Side-chain changes in a minibinder against a bacterial methyltransferase

The surface covered by the binder was a stretch of helices and adjoining loops on a bacterial methylated-DNA--protein-cysteine methyltransferase, a DNA repair protein. It mixed asparagines and charged side chains with small nonpolar patches. Every structure and outcome here was computed, and nothing was measured at the bench.

Target sequence: MNNKYMGYYKSPIGILEIVCDKESVLSCNFVDKEGEIGQVNLILESAITQLDEYFKGERKEFDLKVALHGTEFQKNVWNGLLNIPYGTTASYKDIAISINNEKAVRAVGNANNKNKISIIVPCHRVIGKNGALTGYAGGLDKKQWLLDHENRINLNAGDVFPVSKS

Starting binder sequence: MVSEEEVLRHAELTIRLFGLGHTLSGLRLYYLLMQRQGRASPAFARELARLERLYRRDRRAALRALRRYLRRLERKYGVPSEEVEE

Predicted starting complex, target first:
């Protein structure tokens, strides 16, 4: 039995195609138009709901199981993406340093662009030196929009990480 | 300052998705970003530095120490959350 579930979400910046299996989100990508709607499951429904909440500024973190398959290097990069907080950014070099491979900045960028689960795995939060927006598979306009969206919501909500005074 | 509760939350996500072996690099990135914002906890910084030194010497020992650190945080801040292991 082929257990793939597929649906679409119309966001302010384009149509997202979401594919899931029985347990996890497998992909989330911008597409030019809606295709044929597949079978629906609870994972797909949850993903669409959470994306809607994200775009409405009501959700900052996703509670979804994802499946990311690739080399150990790619998994290190994608894990790094998941550790970039909402409304913040990291450079490609930051990620390369964090995985103990400081010389691999271009390879980090390539791995970032191969992320199949846009937004939920936040590849848009990685930027170049001096804040340059480079290397986004969905296009730089979408990357800029997502960064502006998160920054605007953070400023309005007053969201700060809890800290202890030392 | 980054709370230990936030450290635990980030580590649990990484463990669930990629396993314990990826957790140290993820926490290193998180610490770097918080340090840049002037929000890095000295306690977290000391534990991370200790784990990093141990990792260079003995990877398995470092992962055991990391698991112990996270379990201490879970007991201290613990919601009885399900512990997901592969």
């Amino acid at each position: 039995m082929n257990n793939k579930y597929m649906g679409y979400y119309k966001s302010p910046i384009g149509i997202l195609e979401i594919v899931c299996d029985k347990e996890s989100v497998l992909s989330c990508n911008f597409v030019d138009k809606e295709g044929e709607i597949g079978q629906v499951n609870l994972i797909l429904e949850s993903a669409i709901t959470q994306l809607d909440e994200y775009f409405k500024g009501e959700r900052k973190e996703f509670d979804l199981k994802v499946a990311l398959h690739g080399t150990e290097f790619q998994k290190n990069v994608w894990n790094g993406l998941l550790n970039i907080p909402y409304g913040t950014t990291a450079s490609y070099k930051d990620i390369a340093i964090s995985i103990n491979n400081e010389k691999a900045v271009r390879a980090v960028g390539n791995a970032n662009n191969k992320n199949k689960i846009s937004i939920i795995v936040p590849c848009h939060r990685v930027i170049g030196k001096n804040g340059a927006l480079t290397g986004y598979a969905g296009g730089l306009d979408k990357k800029q929009w997502l960064l502006d969206h998160e920054n605007r919501i953070n400023l309005n909500a007053g969201d700060v990480f809890p800290v202890s005074k030392s | 300052m980054v709370s230990e509760e936030e450290v635990l939350r980030h580590a649990e996500l990484t463990i669930r998705l990629f396993g314990l072996g990826h957790t140290l690099s993820g926490l290193r990135l998180y610490y770097l970003l918080m340090q840049r914002q002037g929000r890095a906890s000295p306690a977290f910084a000391r534990e991370l530095a200790r784990l990093e030194r141990l990792y260079r010497r003995d990877r398995r020992a470092a992962l055991r120490a990391l698991r112990r650190y996270l379990r201490r945080l879970e007991r201290k801040y613990g919601v009885p959350s399900e512990e997901v292991e592969e």

At the start, the binder's first helix hydrogen-bonded through H10 and T14 to target N83 and N79, while L17 and F18 lay against target residues including V66, L68 and W78. Along its second helix, H22 bonded to target E72 and N76, L29 and L32 rested on target D94, and R36 formed a salt bridge with that aspartate. This was the first working design, meaning the best so far, from which each candidate was made and against which it was judged.

The first candidate combined H22E and L32N and was expected to hurt. It could not be placed reliably on the target, so its contacts were unknown. A glutamate near target E72 may have been repelled, and asparagine offered less nonpolar surface than leucine, but the two effects could not be separated. Neither change was kept.

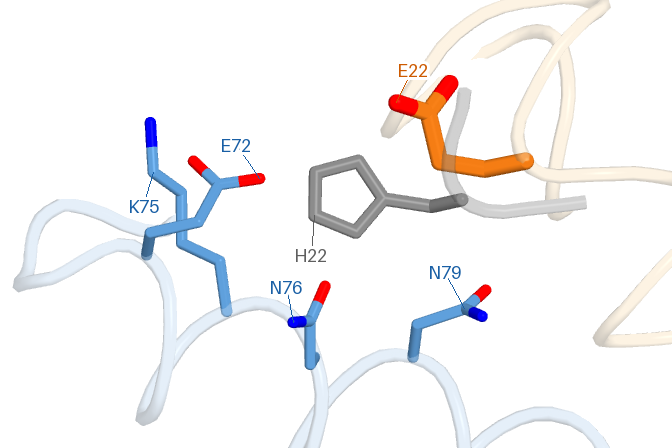
H22E beside target E72, K75, N76 and N79, with the old side chain gray, the new one orange and target residues blue. In every panel, a dashed line is a polar contact in that particular model; only those that persist from model to model count as bonds in the text.

L13R, in the first helix, was expected to help greatly. The leucine had only grazed target L82, whereas arginine formed a salt bridge with target E61 and a hydrogen bond to the F62 backbone. The binder shifted, giving up the T14 and L17 contacts while H22 gained a bond to target N83 and S25 one to the target S98 backbone. A long, positive side chain apparently suited this acidic loop. The candidate became the working design.

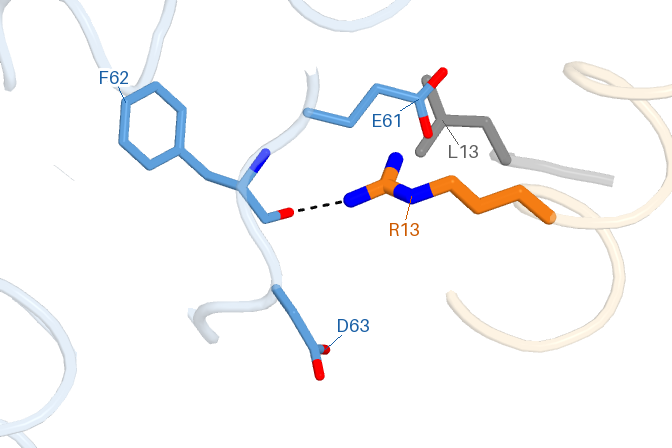
L13R near target E61, F62 and D63, with the old binder laid onto the new pose.

With H22Y, in the second helix, the change was expected to hurt. Histidine had bonded to target N83; tyrosine instead bonded to target E72 and lay along K75, N76 and N79. Binder R13 also lost its salt bridge, so the larger ring seemed to win its contacts at the expense of more useful ones.

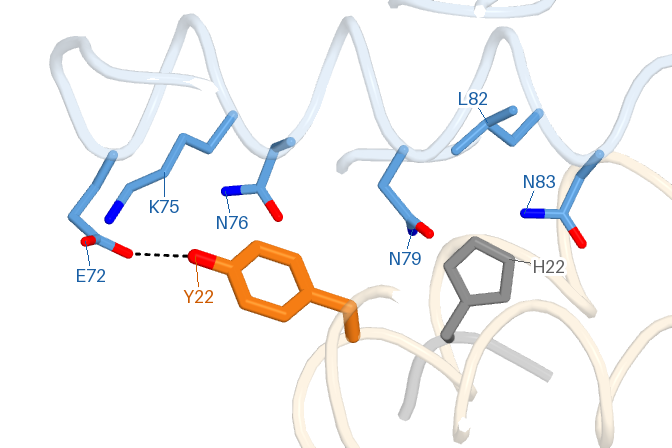
H22Y among target E72, K75, N76, N79, L82 and N83.

V2Y, in the loop at the binder's amino terminus, was expected to hurt. Valine had brushed target P85 and T88, and tyrosine found no lasting partner. The binder moved and lost the bonds from the H22 side chain to target N83 and from S25 to target S98, which suggested an indirect cost.

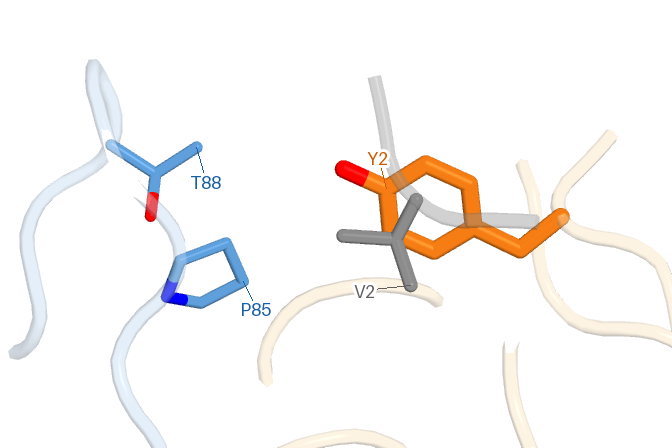
V2Y near target P85 and T88, with the old binder superimposed on the new pose.

The next candidate, L17R, was expected to make little difference. Leucine no longer had a steady contact from this first-helix position, and arginine added a hydrogen bond to the backbone of target L64. The extra bond brought no evident benefit, and the working design kept its leucine.

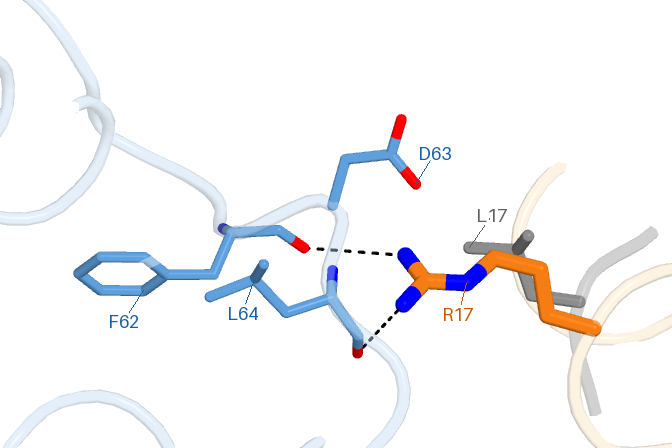
L17R beside target F62, D63 and L64.

S25Y was expected to hurt badly. The small serine in the second helix had bonded to the backbone of target S98, and with tyrosine no dependable arrangement of the complex emerged. There was probably too little room for a ring where the chains came so close.

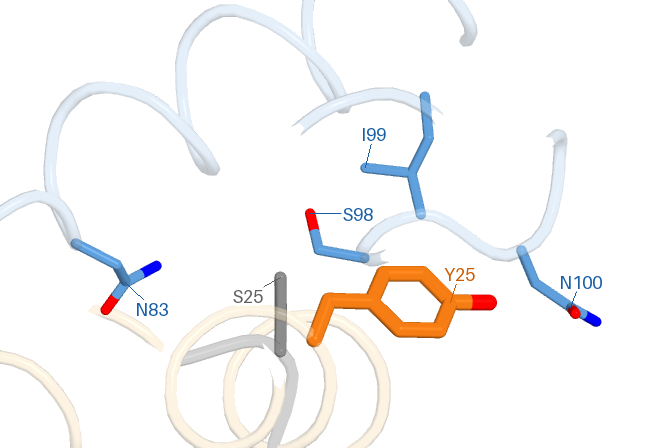
S25Y with target N83, S98, I99 and N100.

Back at the terminus, V2L was expected to hurt. Leucine did not keep valine's light touch on target P85 and T88. Binder R16 gained a salt bridge with target D63, while L32 came away from target D94. These contacts did not clearly explain the result.

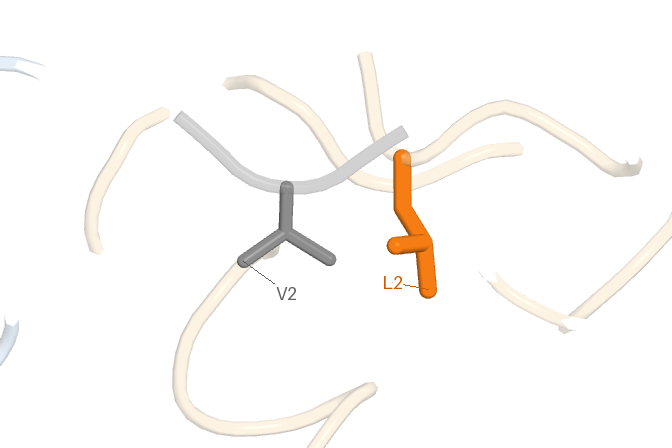
V2L with the old binder laid onto the new pose and no target residue near enough to draw.

For L32Y, the change was expected to hurt considerably. Leucine had rested against both D94 and I97 on a target helix, but tyrosine kept only I97. Gains between binder R16 and target D63, and between H22 and target L82, did not compensate. The flat, longer side chain may have fitted this surface less well than a branched one.

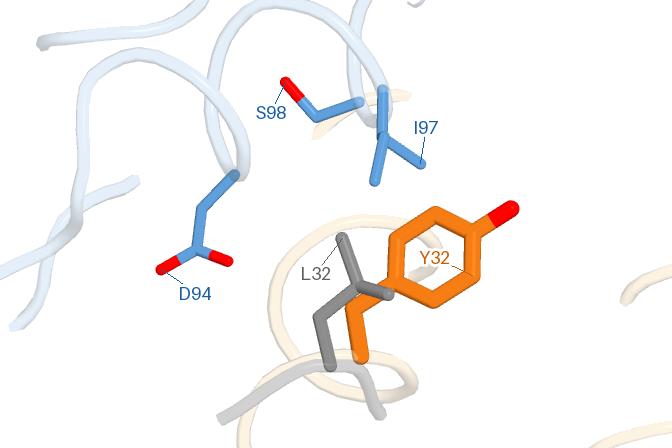
L32Y against target D94, I97 and S98.

Y30M and R36N, made together in the second helix, were expected to hurt. Tyrosine had lain against target P85, which methionine scarcely reached, and asparagine replaced the salt bridge to target D94 with a neutral hydrogen bond. Binder R28, L32 and L33 also lost contacts, despite gains around target D63 and L82. Either the lost ring packing or the lost charge pair could have been responsible.

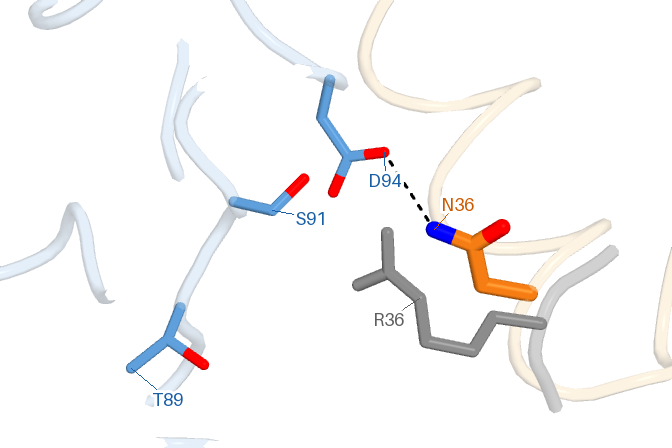
R36N near target T89, S91 and D94.

L29F, in the middle of the interface, was expected to hurt. Leucine had nestled among target N83, I84, D94, I95 and S98, and phenylalanine kept most of these, trading D94 for A90. However, binder S25 and R28 both lost their bonds to the target S98 backbone, as though the ring had wedged that part of the helix away.

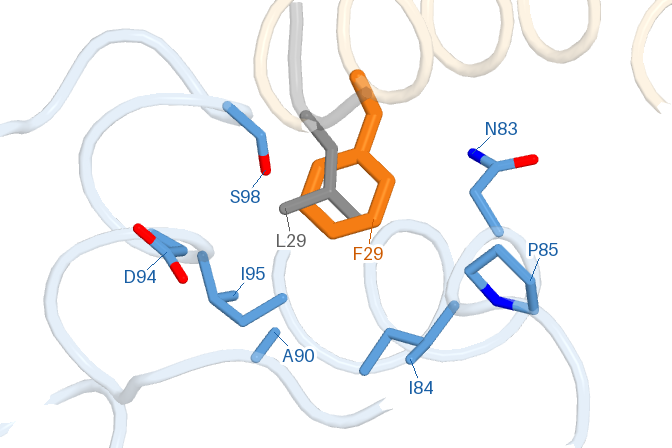
L29F surrounded by target N83, I84, P85, A90, D94, I95 and S98.

In the first helix, H10N was expected to hurt. Histidine had both leaned on target N83 and hydrogen-bonded to it, while the smaller asparagine settled against target E61. The binder's bonds to the target S98 backbone and its Y30 contact with target P85 also went. Being polar was seemingly not enough to stand in for the ring.

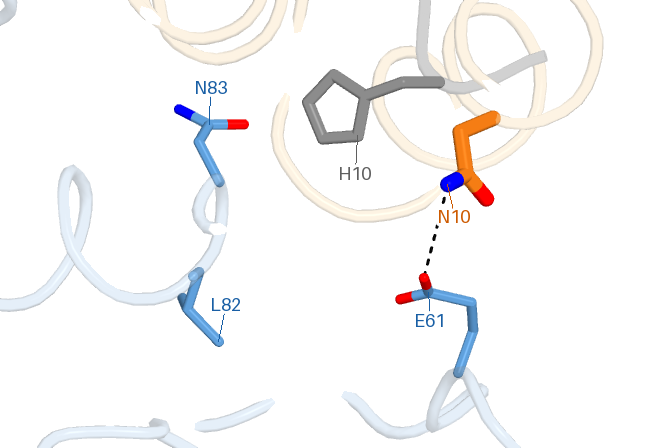
H10N with target E61, L82 and N83.

The pairing of R13L with R36E was expected to hurt severely. No trustworthy placement resulted. The changes removed the arginines that had bridged to target E61 and D94, and the second put a like charge where D94's partner had been. Leucine at 13 had already fared much worse than arginine, so the share due to R36E remained unknown.

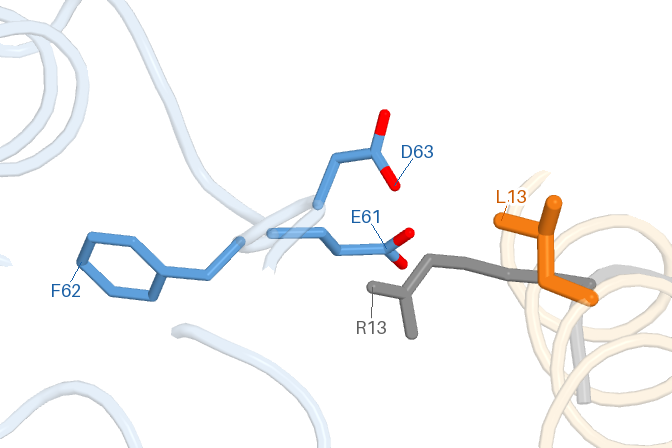
R13L near target E61, F62 and D63, with the variant laid onto the earlier design's pose.

H10Q was expected to hurt. Although longer than asparagine, glutamine only skimmed target E61, L82 and N83 and did not reproduce histidine's bond to N83. The binder shifted, loosening S25 from target S98 and L33 from target P85. Both amides thus pointed to a role for histidine's shape.

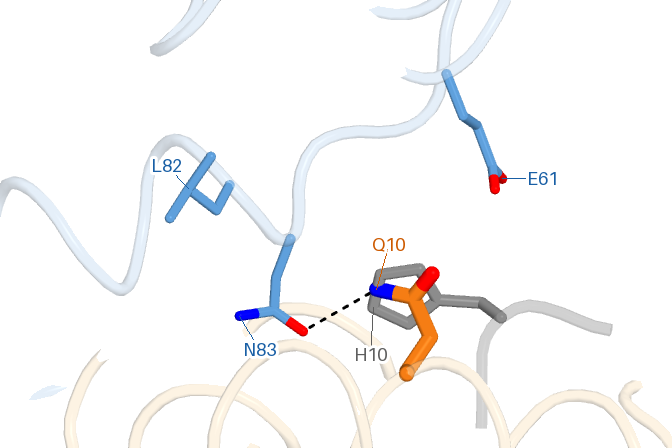
H10Q beside target E61, L82 and N83.

A candidate carrying H22F and L33V was expected to hurt a great deal. Phenylalanine stayed against target N79 and N83, reached L82 and kept the backbone bond, but its ring could not supply histidine's side-chain bond to N83. The shorter valine left target P85 and hardly met T89. Both losses were plausible causes, and neither was tested alone.

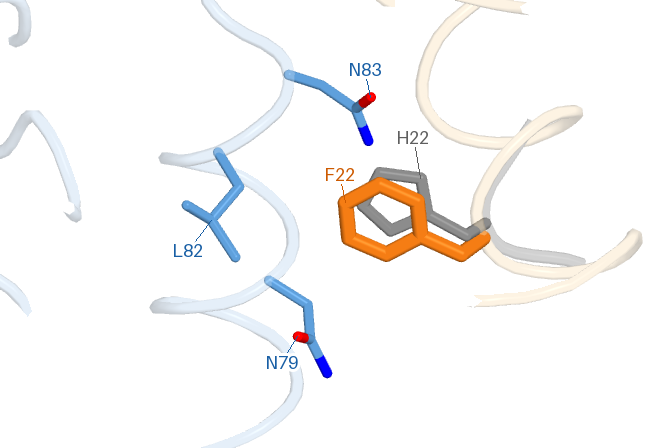
H22F against target N79, L82 and N83.

Reversing a charge with R13E was expected to hurt sharply. Arginine's links to target E61 and F62 vanished, and glutamate lay against target K65. In the shifted complex, binder H10 lost target N83, and binder E6 sat close to the like-charged target E61. This supported the idea that the loop favored a positive partner at 13.

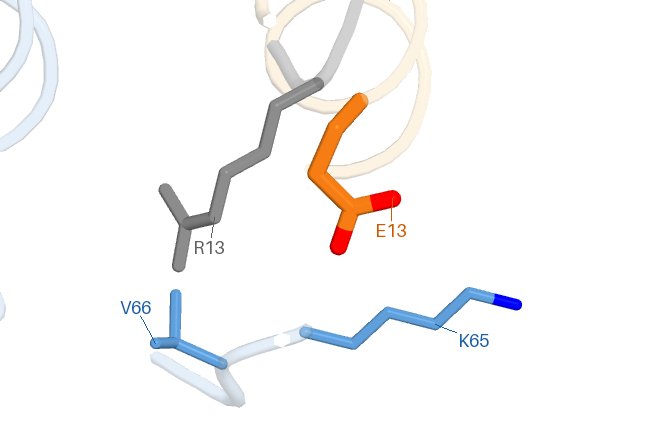
R13E near target K65 and V66, with the old binder laid onto the new pose.

F18R, in the first helix, was expected to help. Phenylalanine had no steady contact in the working design, whereas arginine lay across target L82 and bonded to N83 and the N79 backbone. The side chain of binder H22 let go of N83, so arginine appeared to take over that role, with a stem for packing and a tip that donates hydrogen bonds. The change joined L13R in the working design.

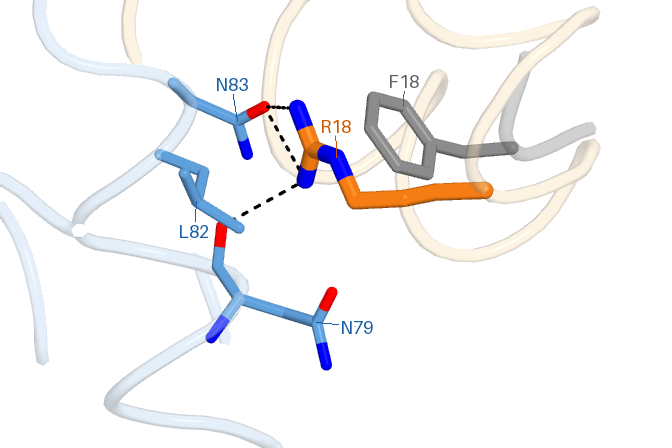
F18R with target N79, L82 and N83.

Together, L17R and G21K were expected to help. Neither old residue had held on to the target. R17 now formed a salt bridge with target D63 and bonded to the F62 backbone, while K21, in the second helix, bonded to target N76. Binder R18 gained a further bond to target N79, and L29 slipped off target S98. L17R alone had been neutral, but that was before F18R, so the gain could not be assigned to either change. Both were kept.

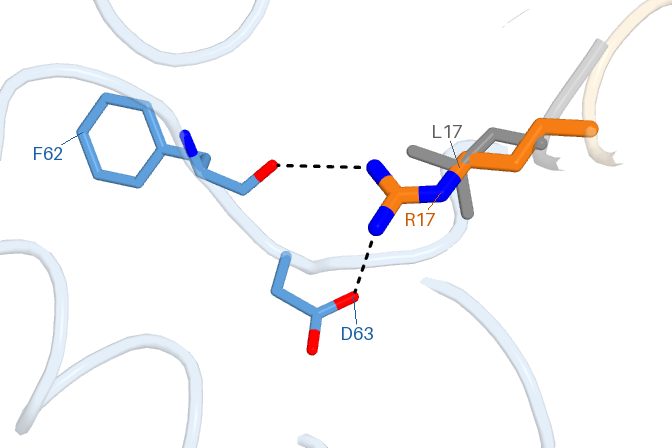
L17R beside target F62 and D63.

This last working design was the best overall. It carried L13R, L17R, F18R and G21K, a set expected to help greatly relative to the start, and its interface was predicted with confidence.

Final binder sequence: MVSEEEVLRHAERTIRRRGLKHTLSGLRLYYLLMQRQGRASPAFARELARLERLYRRDRRAALRALRRYLRRLERKYGVPSEEVEE

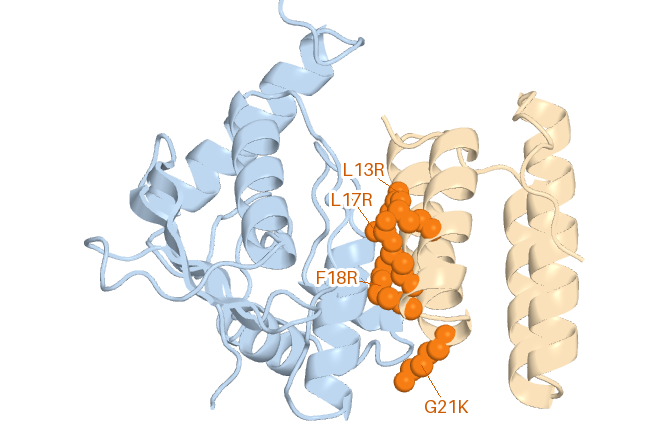
The whole final complex, with the target pale blue, the binder pale orange and the side chains that differ from the start as orange spheres.

The predictions favored long, positive side chains facing the target's acidic loop and nearby asparagines. The clearest cases were binder R13 against target E61 and R18 against target N79, L82 and N83. R17 at target D63 and K21 at target N76 were supported only as a pair. Histidine was preferred at binder positions 10 and 22, a small serine at 25 beside the target S98 backbone, and leucine at 29 and 32 around target D94. Binder Y30 and L33 on target P85, and R36 opposite D94, also seemed worth keeping, although each was changed only alongside another position. The predictions disfavored a negative charge at 13, amides at 10, larger replacements for V2, and tyrosine or phenylalanine where tried at 22, 25, 29 and 32.